# Antibody substitutions against an SMI1/KNR4 family protein

A helical tyrosine anchors this site on the target, a bacterial SMI1/KNR4 family protein. It belongs to a largely nonpolar patch with charged residues around it, and a loop carrying a proline and a glutamine follows close behind. All structures and binding outcomes here are computed predictions, and none comes from an assay.

Target sequence: MTGDQLTLPAPLREAHDGGFDYDGGDGIDFEPYDAFLTLAETAEWWQAWSGNPSMDGVDFRIFGQDGTGGLAACWLVRPGEPIERQPVVFLGSEGEMSVVARDLAAYLWLLADGFGPMEATMWPQHEHRPRPDARRTTIAERYAPQARQTAPEVIEAARAEFPDFEPFIESLCH

Starting antibody Fv: VH: QVQLVQSGAEVKKPGASVKVSCKASGYTFTDYVIHWVRQAPGQGLEWMGYIYPGNGRTKYNEKFRGKATMTSDTSASTAYMELSSLRSDDTAVYYCARNNGFELEFHYWGQGTTVTVSS VL: DIVMTQSPSTLSASVGDRVTITCKASQDIEEHLAWYQQKPGKAPKLLISDATNLESGVPSRFSGSGSGTEFTLTISSLQPDDFATYFCQQQFDTVYTFGQGTKLEIK

A model of the two together, with the target as the first chain:
């Protein structure tokens, strides 16, 4: 993969800028990367996570982690579509997993409402309250005004659209 | 290939209304916003607003609120912009345009529809 | 609304000349600025995104520079095909605004 292929879309980079504060569980536990992981880094992570030494992870573009080492990625499930049209997924260090947003537009609104990938995956079982972020709301309004919605709406729509995600991931594990 | 094809030129009298169409092809119509842009004779470009056909959401430049009404017909892959209570200063070329996802620039443009308002 | 001011309004130049068109924003818009070319009777065509990024298929004699409030479009060696009107546009605010245009006339 060339450096241009690893470059994050500008809206994603802008929404991640400034980092996140866990705030004792009331905020977001997420450490975004400056670029997508390389193919070699992606394969290494997948092999460790899945226990499958033949995994290469080419259908995933990993862009950050939570504090336990769970990873967030774009899942290249829509053939021929650009990266911003692909769903965002979270793969937790304890095996928890979810599609957290149906596309990057929805992910911007998830962040704007105070949910990161881990918080979205644990909802609603772990109580986490929406917590609007003014700067990230401005970013989401700029890039995706048509997609305005609450974090619960983002999460519910993503899960409904991709009900086969967890079985698919489990089929890749040893 | 993305195409936006607009309806033909219109000549109207003051007080009438006009409805300009923009038929989209080469992509999933409900996935992208359609913008409308005005260009009065010899003047620059002026953003009027957009419609998102996926859920019908609109945003108007406040200058055109009450003057313009943007709608869409998803079964026909067509966006519409209606101008009401026409005046001579509504004489312009009206374009539909589409950005390219997070690339907010207008990558695709219709050919334009000339609306002439004269008594 | 963010006001975009272009200068000059009209520019006359000869084939082979280096020309520069400026665009000023009424407030800081970072790099969120596009340049379009419009030929008579045609829709605008996107040339440059994010102040400096040349769109695919646009000749390399076109370049953009600037950030914040001042931006330039440069044509390094003017060609006959470059006769057109040029517009800048900001995408920083959700109410998009264009400059008034610069008409480039070729002798």
């Amino acid at each position: 993969m060339t450096g241009d292929q690893l470059t994050l879309p500008a809206p994603l980079r802008e929404a991640h800028d400034g980092g996140f504060d866990y705030d004792g569980g009331d905020g977001i536990d997420f450490e975004p990367y400056d670029a997508f992981l390389t193919l070699a880094e992606t394969a290494e992570w997948w092999q460790a996570w899945s226990g499958n030494p033949s995994m290469d992870g080419v259908d995933f573009r990993i862009f950050g982690q939570d504090g336990t080492g769970g990873l967030a990625a774009c899942w290249l499930v829509r053939p021929g579509e650009p990266i911003e049209r692909q769903p965002v997924v979270f793969l937790g260090s304890e095996g928890e997993m979810s599609v957290v947003a149906r596309d990057l537009a929805a992910y911007l609104w998830l962040l704007a409402d105070g949910f990161g990938p881990m918080e979205a995956t644990m909802w609603p079982q772990h109580e986490h309250r929406p917590r609007p972020d003014a700067r990230r709301t401005t970013i989401a309004e700029r890039y995706a005004p048509q997609a305005r919605q609450t974090a619960p709406e983002v999460i519910e729509a993503a899960r409904a659209e991709f009900p086969d995600f967890e079985p698919f991931i489990e089929s890749l594990c040893h | 290939q993305v195409q936006l094809v607009q309806s033909g030129a219109e000549v109207k009298k003051p007080g009438a209304s006009v409805k300009v169409s923009c038929k989209a092809s080469g992509y999933t119509f409900t996935d992208y916003v359609i913008h409308w842009v005005r260009q009065a004779p010899g003047q620059g470009l002026e953003w009027m607003g957009y419609i998102y056909p996926g859920n019908g959401r609109t945003k108007y430049n406040e200058k055109f609120r009450g003057k313009a009404t943007m709608t869409s017909d998803t079964s026909a892959s067509t966006a519409y912009m209606e101008l009401s209570s026409l005046r001579s200063d509504d004489t312009a070329v009206y374009y539909c345009a589409r950005n390219n996802g997070f690339e907010l620039e207008f990558h695709y443009w219709g050919q334009g529809t000339t609306v002439t308002v004269s008594s | 609304d963010i006001v975009m001011t272009q200068s000059p309004s009209t520019l006359s130049a000869s084939v082979g000349d280096r020309v520069t068109i400026t665009c000023k924003a009424s407030q800081d818009i970072e790099e969120h600025l596009a340049w379009y070319q419009q030929k008579p009777g045609k829709a605008p065509k996107l040339l440059i995104s994010d102040a400096t990024n040349l769109e695919s298929g646009v000749p390399s004699r076109f370049s953009g520079s600037g950030s914040g409030t001042e931006f330039t479009l440069t044509i390094s060696s003017l060609q006959p095909d470059d006769f057109a009107t040029y517009f800048c546009q900001q995408q920083f605010d959700t109410v998009y605004t264009f400059g008034q245009g610069t008409k480039l006339e070729i002798k």

Numbering runs sequentially along each chain. At the start, heavy-chain Phe102 in CDR-H3 rests against target Pro11, Glu84, Leu104, Ala105, Leu108 and Tyr143, while heavy-chain Leu104 meets target Arg142 and Tyr143. Heavy-chain Val33, Tyr50 and Tyr52 cover the target's Pro145–Gln146 loop, and heavy-chain Asp31 forms a salt bridge with target Arg85. Light-chain Phe92 and Thr94 reach target Arg142 and Glu141, respectively.

## 1. Heavy-chain Asn100 to Arg

Changing heavy-chain Asn100 to Arg in CDR-H3 is computed to be unfavorable against the starting baseline. The asparagine has no consistent target contact, yet with arginine the antibody cannot be placed reliably. The long, charged side chain may disturb the loop that presents Phe102.

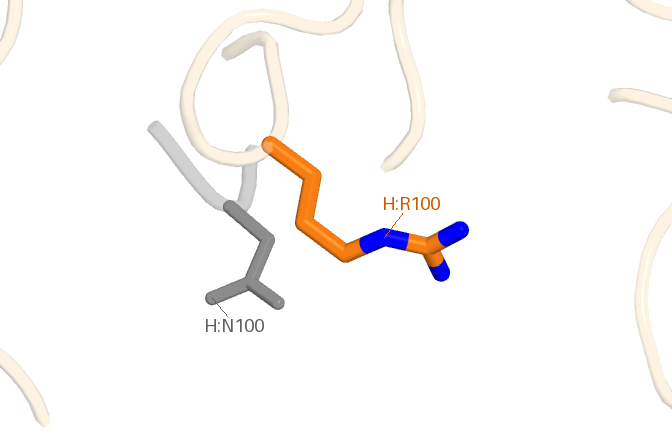
Heavy-chain Asn100 to Arg, with the old side chain gray and the new one orange; target residues, blue in these close-ups, are too distant to appear. These views use one predicted model apiece and draw its polar contacts as dashes; the text follows the consensus of the predictions, so the two can differ.

## 2. Heavy-chain Tyr52 to Ser

In CDR-H2, heavy-chain Tyr52 to Ser is computed to be favorable and becomes the baseline. Tyrosine lies against target Gln146, whereas serine only grazes Pro145 and Gln146. A like-charge pairing of light-chain Glu31 with target Glu14 disappears, but another appears between heavy-chain Arg57 and target Arg148. These contacts do not clearly explain the gain.

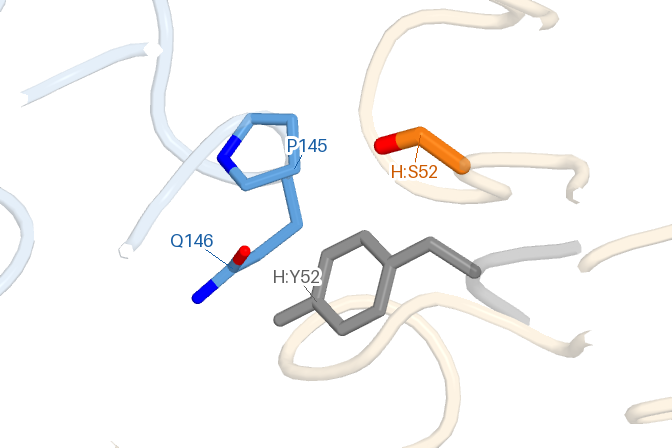
Heavy-chain Tyr52 to Ser beside target Pro145 and Gln146.

## 3. Heavy-chain Val33 to Leu

Heavy-chain Val33 to Leu, in CDR-H1, is computed to be strongly unfavorable, so valine stays. In this baseline valine only brushes target Pro145 and Gln146, and leucine presses against both. More contact need not mean a better fit, and the longer side chain may be awkward among its present neighbors.

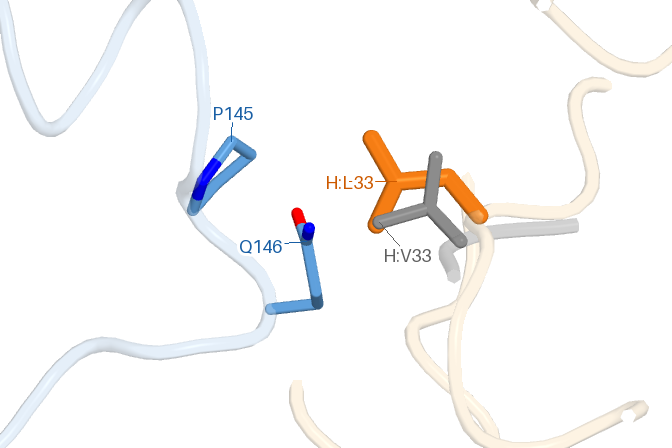
Heavy-chain Val33 to Leu with target Pro145 and Gln146.

## 4. Heavy-chain Thr30 to Gln

The CDR-H1 substitution of heavy-chain Thr30 to Gln is computed to be about neutral and is not kept. Threonine just reaches target Gln146, and glutamine finds no lasting partner, which suggests a peripheral position.

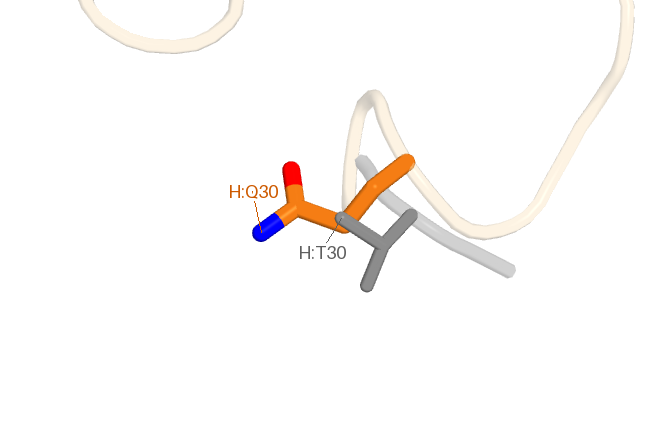
Heavy-chain Thr30 to Gln, with no target residue near enough to draw.

## 5. Heavy-chain Asp31 to Gln

Next door, heavy-chain Asp31 to Gln makes little computed difference, and the baseline stands. Aspartate has a salt bridge to target Arg85 and a backbone hydrogen bond to Gln146, while glutamine merely skims both residues. The ion pair may be worth little overall, as often happens when water competes for the charges.

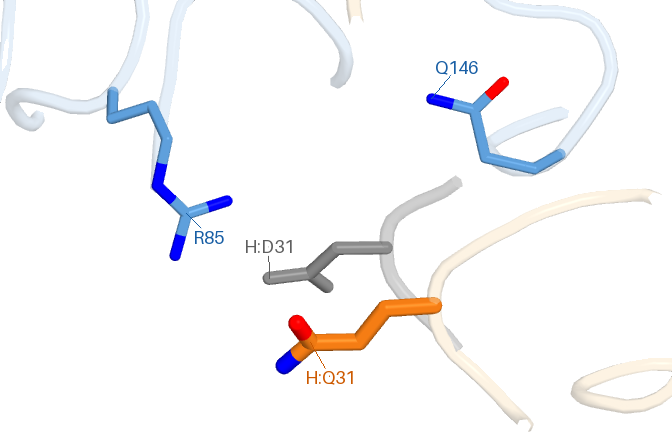
Heavy-chain Asp31 to Gln near target Arg85 and Gln146.

## 6. Heavy-chain Val33 to Leu and Arg57 to Met

Together, heavy-chain Val33 to Leu and Arg57 to Met are computed to be favorable, and both enter the baseline. In CDR-H2, Arg57 sits against the likewise positive target Arg148. Methionine removes that pairing and settles onto target Pro145 and Gln146, which Leu33, like the valine, only brushes. Light-chain His32 gains a hydrogen bond to target Glu14 and light-chain Phe92 gains contact with target Arg142, although light-chain Glu31 again approaches Glu14.

This design differs from design 3 only at position 57, so methionine is favored over arginine when Leu33 is present. Whether the leucine itself helps is untested.

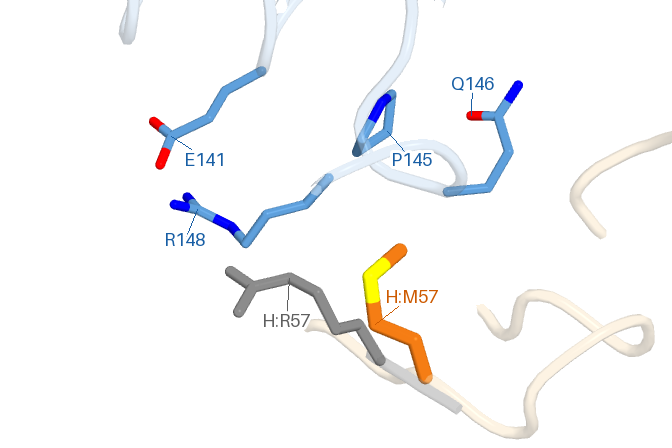
Heavy-chain Arg57 to Met among target Glu141, Pro145, Gln146 and Arg148.

## 7. Heavy-chain Asn55 to Ser and Phe102 to Tyr

Pairing heavy-chain Asn55 to Ser with Phe102 to Tyr is computed to be strongly unfavorable, and neither is retained. In CDR-H2, serine loses the asparagine's hydrogen bond to the target Gln146 backbone. Tyr102 keeps most of the ring's contacts and hydrogen-bonds to the target Ala105 backbone. Burying a hydroxyl could cost more than that bond returns, but the two substitutions cannot be separated.

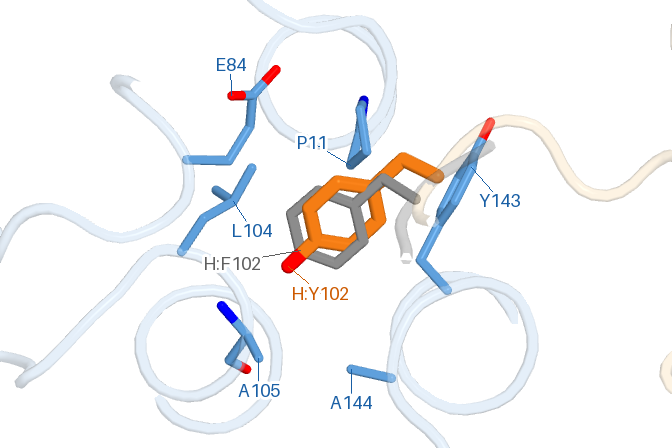
Heavy-chain Phe102 to Tyr with target Pro11, Glu84, Leu104, Ala105, Tyr143 and Ala144.

## 8. Heavy-chain Tyr50 to Arg

Heavy-chain Tyr50 to Arg, in CDR-H2, is computed to be highly unfavorable and is dropped. The tyrosine leans on target Pro145, while the arginine design has no dependable docked arrangement. Aromatic faces pair well with proline rings, and a flexible cation probably cannot replace that support.

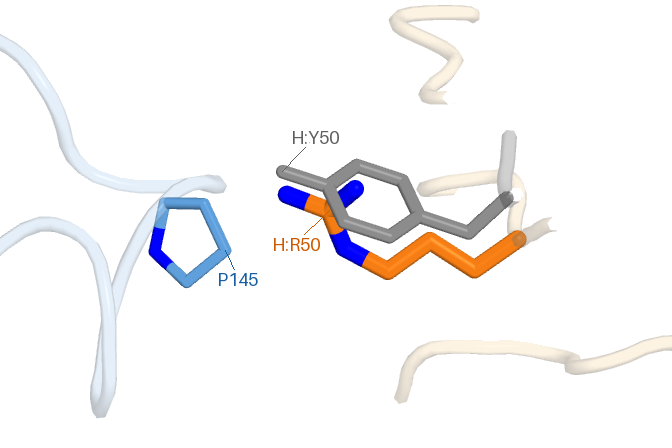
Heavy-chain Tyr50 to Arg beside target Pro145.

## 9. Light-chain Gln91 to Leu

In CDR-L3, light-chain Gln91 to Leu is computed to be roughly neutral, leaving the baseline unchanged. Either side chain makes only glancing contact with target Arg142. Target Glu14 loses both its hydrogen bond with light-chain His32 and its proximity to the negative light-chain Glu30, changes that may offset each other.

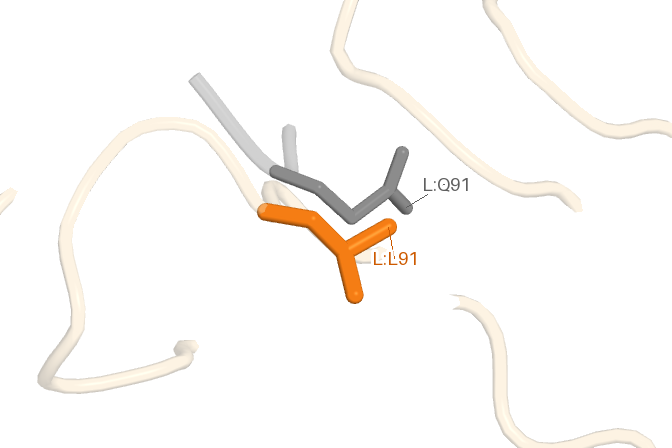
Light-chain Gln91 to Leu, with no target residue within drawing range.

## 10. Heavy-chain Met57 to Asn

Taking heavy-chain Met57 to Asn is computed to be strongly unfavorable, so methionine remains. The shorter, polar side chain gives up the contacts with target Pro145 and Gln146. Light-chain His32 loses its hydrogen bond and light-chain Phe92 its packing. Heavy-chain Ser52 and Phe102 gain contacts with target Gln146 and Leu108, respectively, apparently without compensating. Removing the positive charge at 57 thus seems insufficient, and methionine's nonpolar reach probably matters.

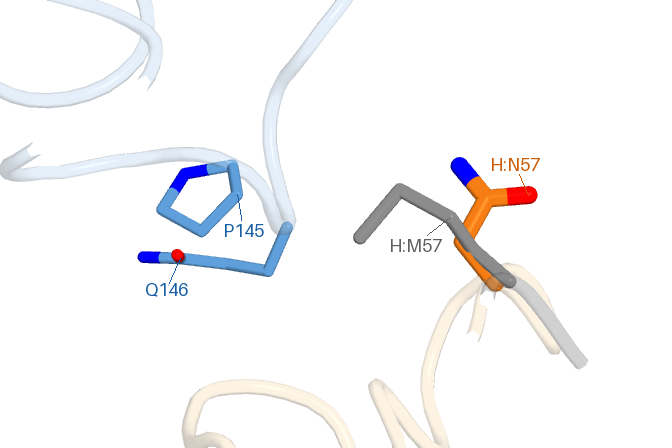
Heavy-chain Met57 to Asn near target Pro145 and Gln146.

## 11. Heavy-chain Phe102 to Arg

With heavy-chain Phe102 to Arg, the design is computed to be highly unfavorable and is set aside. Phenylalanine nestles among target Pro11, Glu84, Leu104, Ala105 and Tyr143, whereas arginine leaves the complex's geometry uncertain. Despite Glu84, this patch is probably too nonpolar to accept a charge.

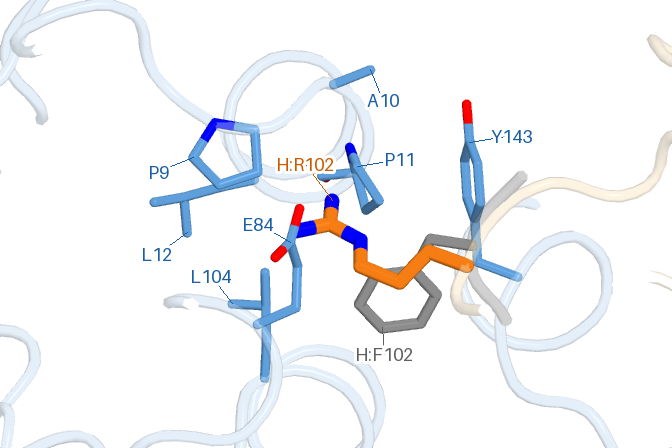
Heavy-chain Phe102 to Arg, overlaid on the earlier design's pose, among target residues including Pro11, Glu84, Leu104 and Tyr143.

## 12. Heavy-chain Tyr32 to His

Heavy-chain Tyr32 to His is computed to be essentially neutral and is not carried forward. Neither ring at this CDR-H1 position holds a contact with the target, which fits the lack of change.

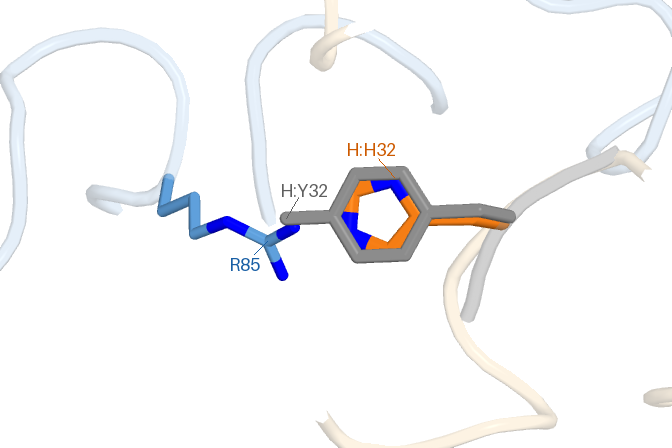
Heavy-chain Tyr32 to His with target Arg85.

## 13. Heavy-chain Ser52 to Lys

The baseline also stays after heavy-chain Ser52 to Lys, which is computed to be strongly unfavorable. Serine lightly touches target Gln146, but lysine yields no trustworthy placement. A long cation may be hard to accommodate against this loop, though there are no contacts to confirm it.

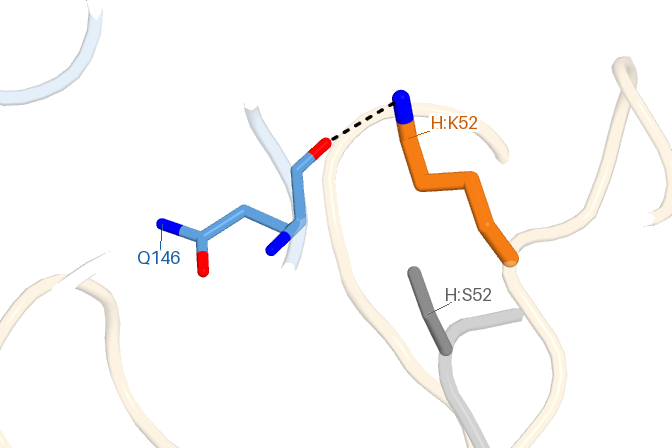
Heavy-chain Ser52 to Lys beside target Gln146.

## 14. Heavy-chain Met57 to Phe and Phe102 to Ile

The combination of heavy-chain Met57 to Phe and Phe102 to Ile is computed to be unfavorable and is not adopted. Phe57 fails to keep methionine's hold on the target loop, while Ile102 meets the same target residues as the ring it replaces. Heavy-chain Leu33 gains contact with target Pro145, but heavy-chain Glu103 nears the negative target Glu84, and light-chain Phe92 and Thr94 lose their packing. Hydrophobicity alone seems not to be enough, although either substitution could be responsible.

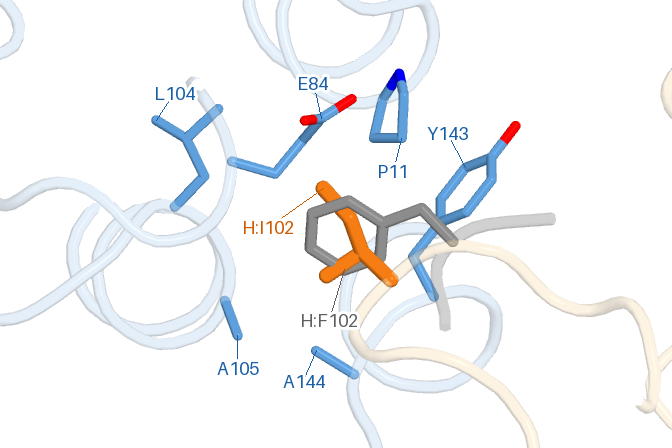
Heavy-chain Phe102 to Ile with target Pro11, Glu84, Leu104, Ala105, Tyr143 and Ala144.

## 15. Heavy-chain Ser52 to Tyr

Changing heavy-chain Ser52 to Tyr is computed to be favorable and gives the new baseline. The ring restores full contact with target Gln146, although heavy-chain Asn55 loses its hydrogen bond to that residue's backbone. The preference is the reverse of that in design 2. Because Leu33 and Met57 have arrived in between, the best side chain at 52 appears to depend on these neighbors.

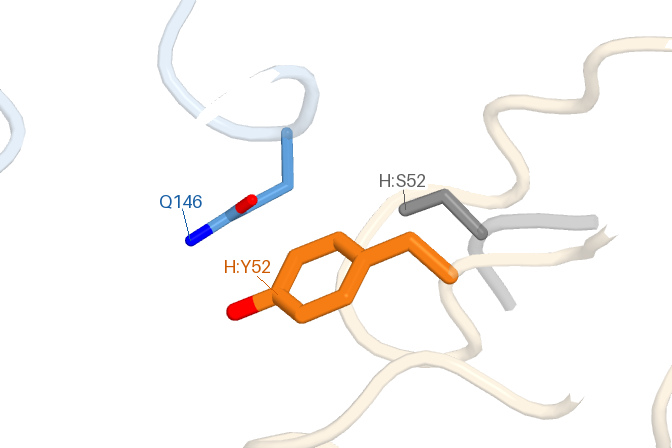
Heavy-chain Ser52 to Tyr beside target Gln146.

## What the predictions favor

Design 15 is the best overall. It differs from the start only by heavy-chain Val33 to Leu and Arg57 to Met, yet is computed to be far more favorable, with a confidently predicted interface.

Final sequence: VH: QVQLVQSGAEVKKPGASVKVSCKASGYTFTDYLIHWVRQAPGQGLEWMGYIYPGNGMTKYNEKFRGKATMTSDTSASTAYMELSSLRSDDTAVYYCARNNGFELEFHYWGQGTTVTVSS VL: DIVMTQSPSTLSASVGDRVTITCKASQDIEEHLAWYQQKPGKAPKLLISDATNLESGVPSRFSGSGSGTEFTLTISSLQPDDFATYFCQQQFDTVYTFGQGTKLEIK

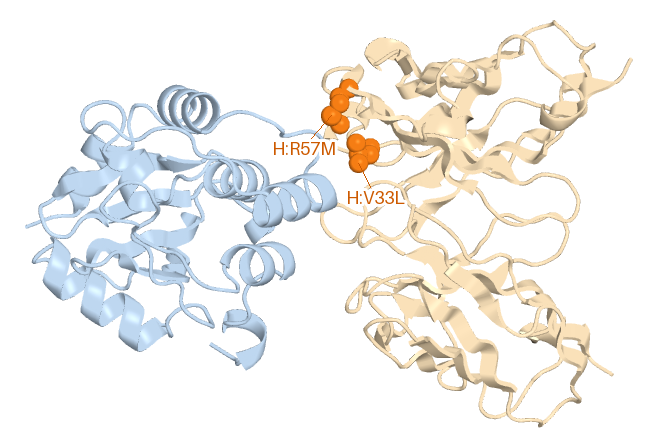
The final complex, with the target pale blue, the antibody pale orange and side chains that differ from the start as orange spheres.

The predictions favor phenylalanine at heavy-chain 102 for the patch around target Tyr143, with heavy-chain Leu104 alongside. Over target Pro145 and Gln146, they favor heavy-chain Tyr50, a flexible, nonpolar Met57 and, with Leu33 and Met57 present, Tyr52. Positions 33, 52 and 57 are best judged together. Light-chain His32, Phe92 and Thr94 add contacts around target Glu14, Arg142 and Glu141, though no substitution tests them.

Heavy-chain 30, 31 and 32 and light-chain 91 each tolerate the one replacement tried. The predictions argue against positive charge at heavy-chain 50, 52, 57, 100 and 102, against a short polar side chain at 57, and against Leu33 alongside Ser52 and Arg57.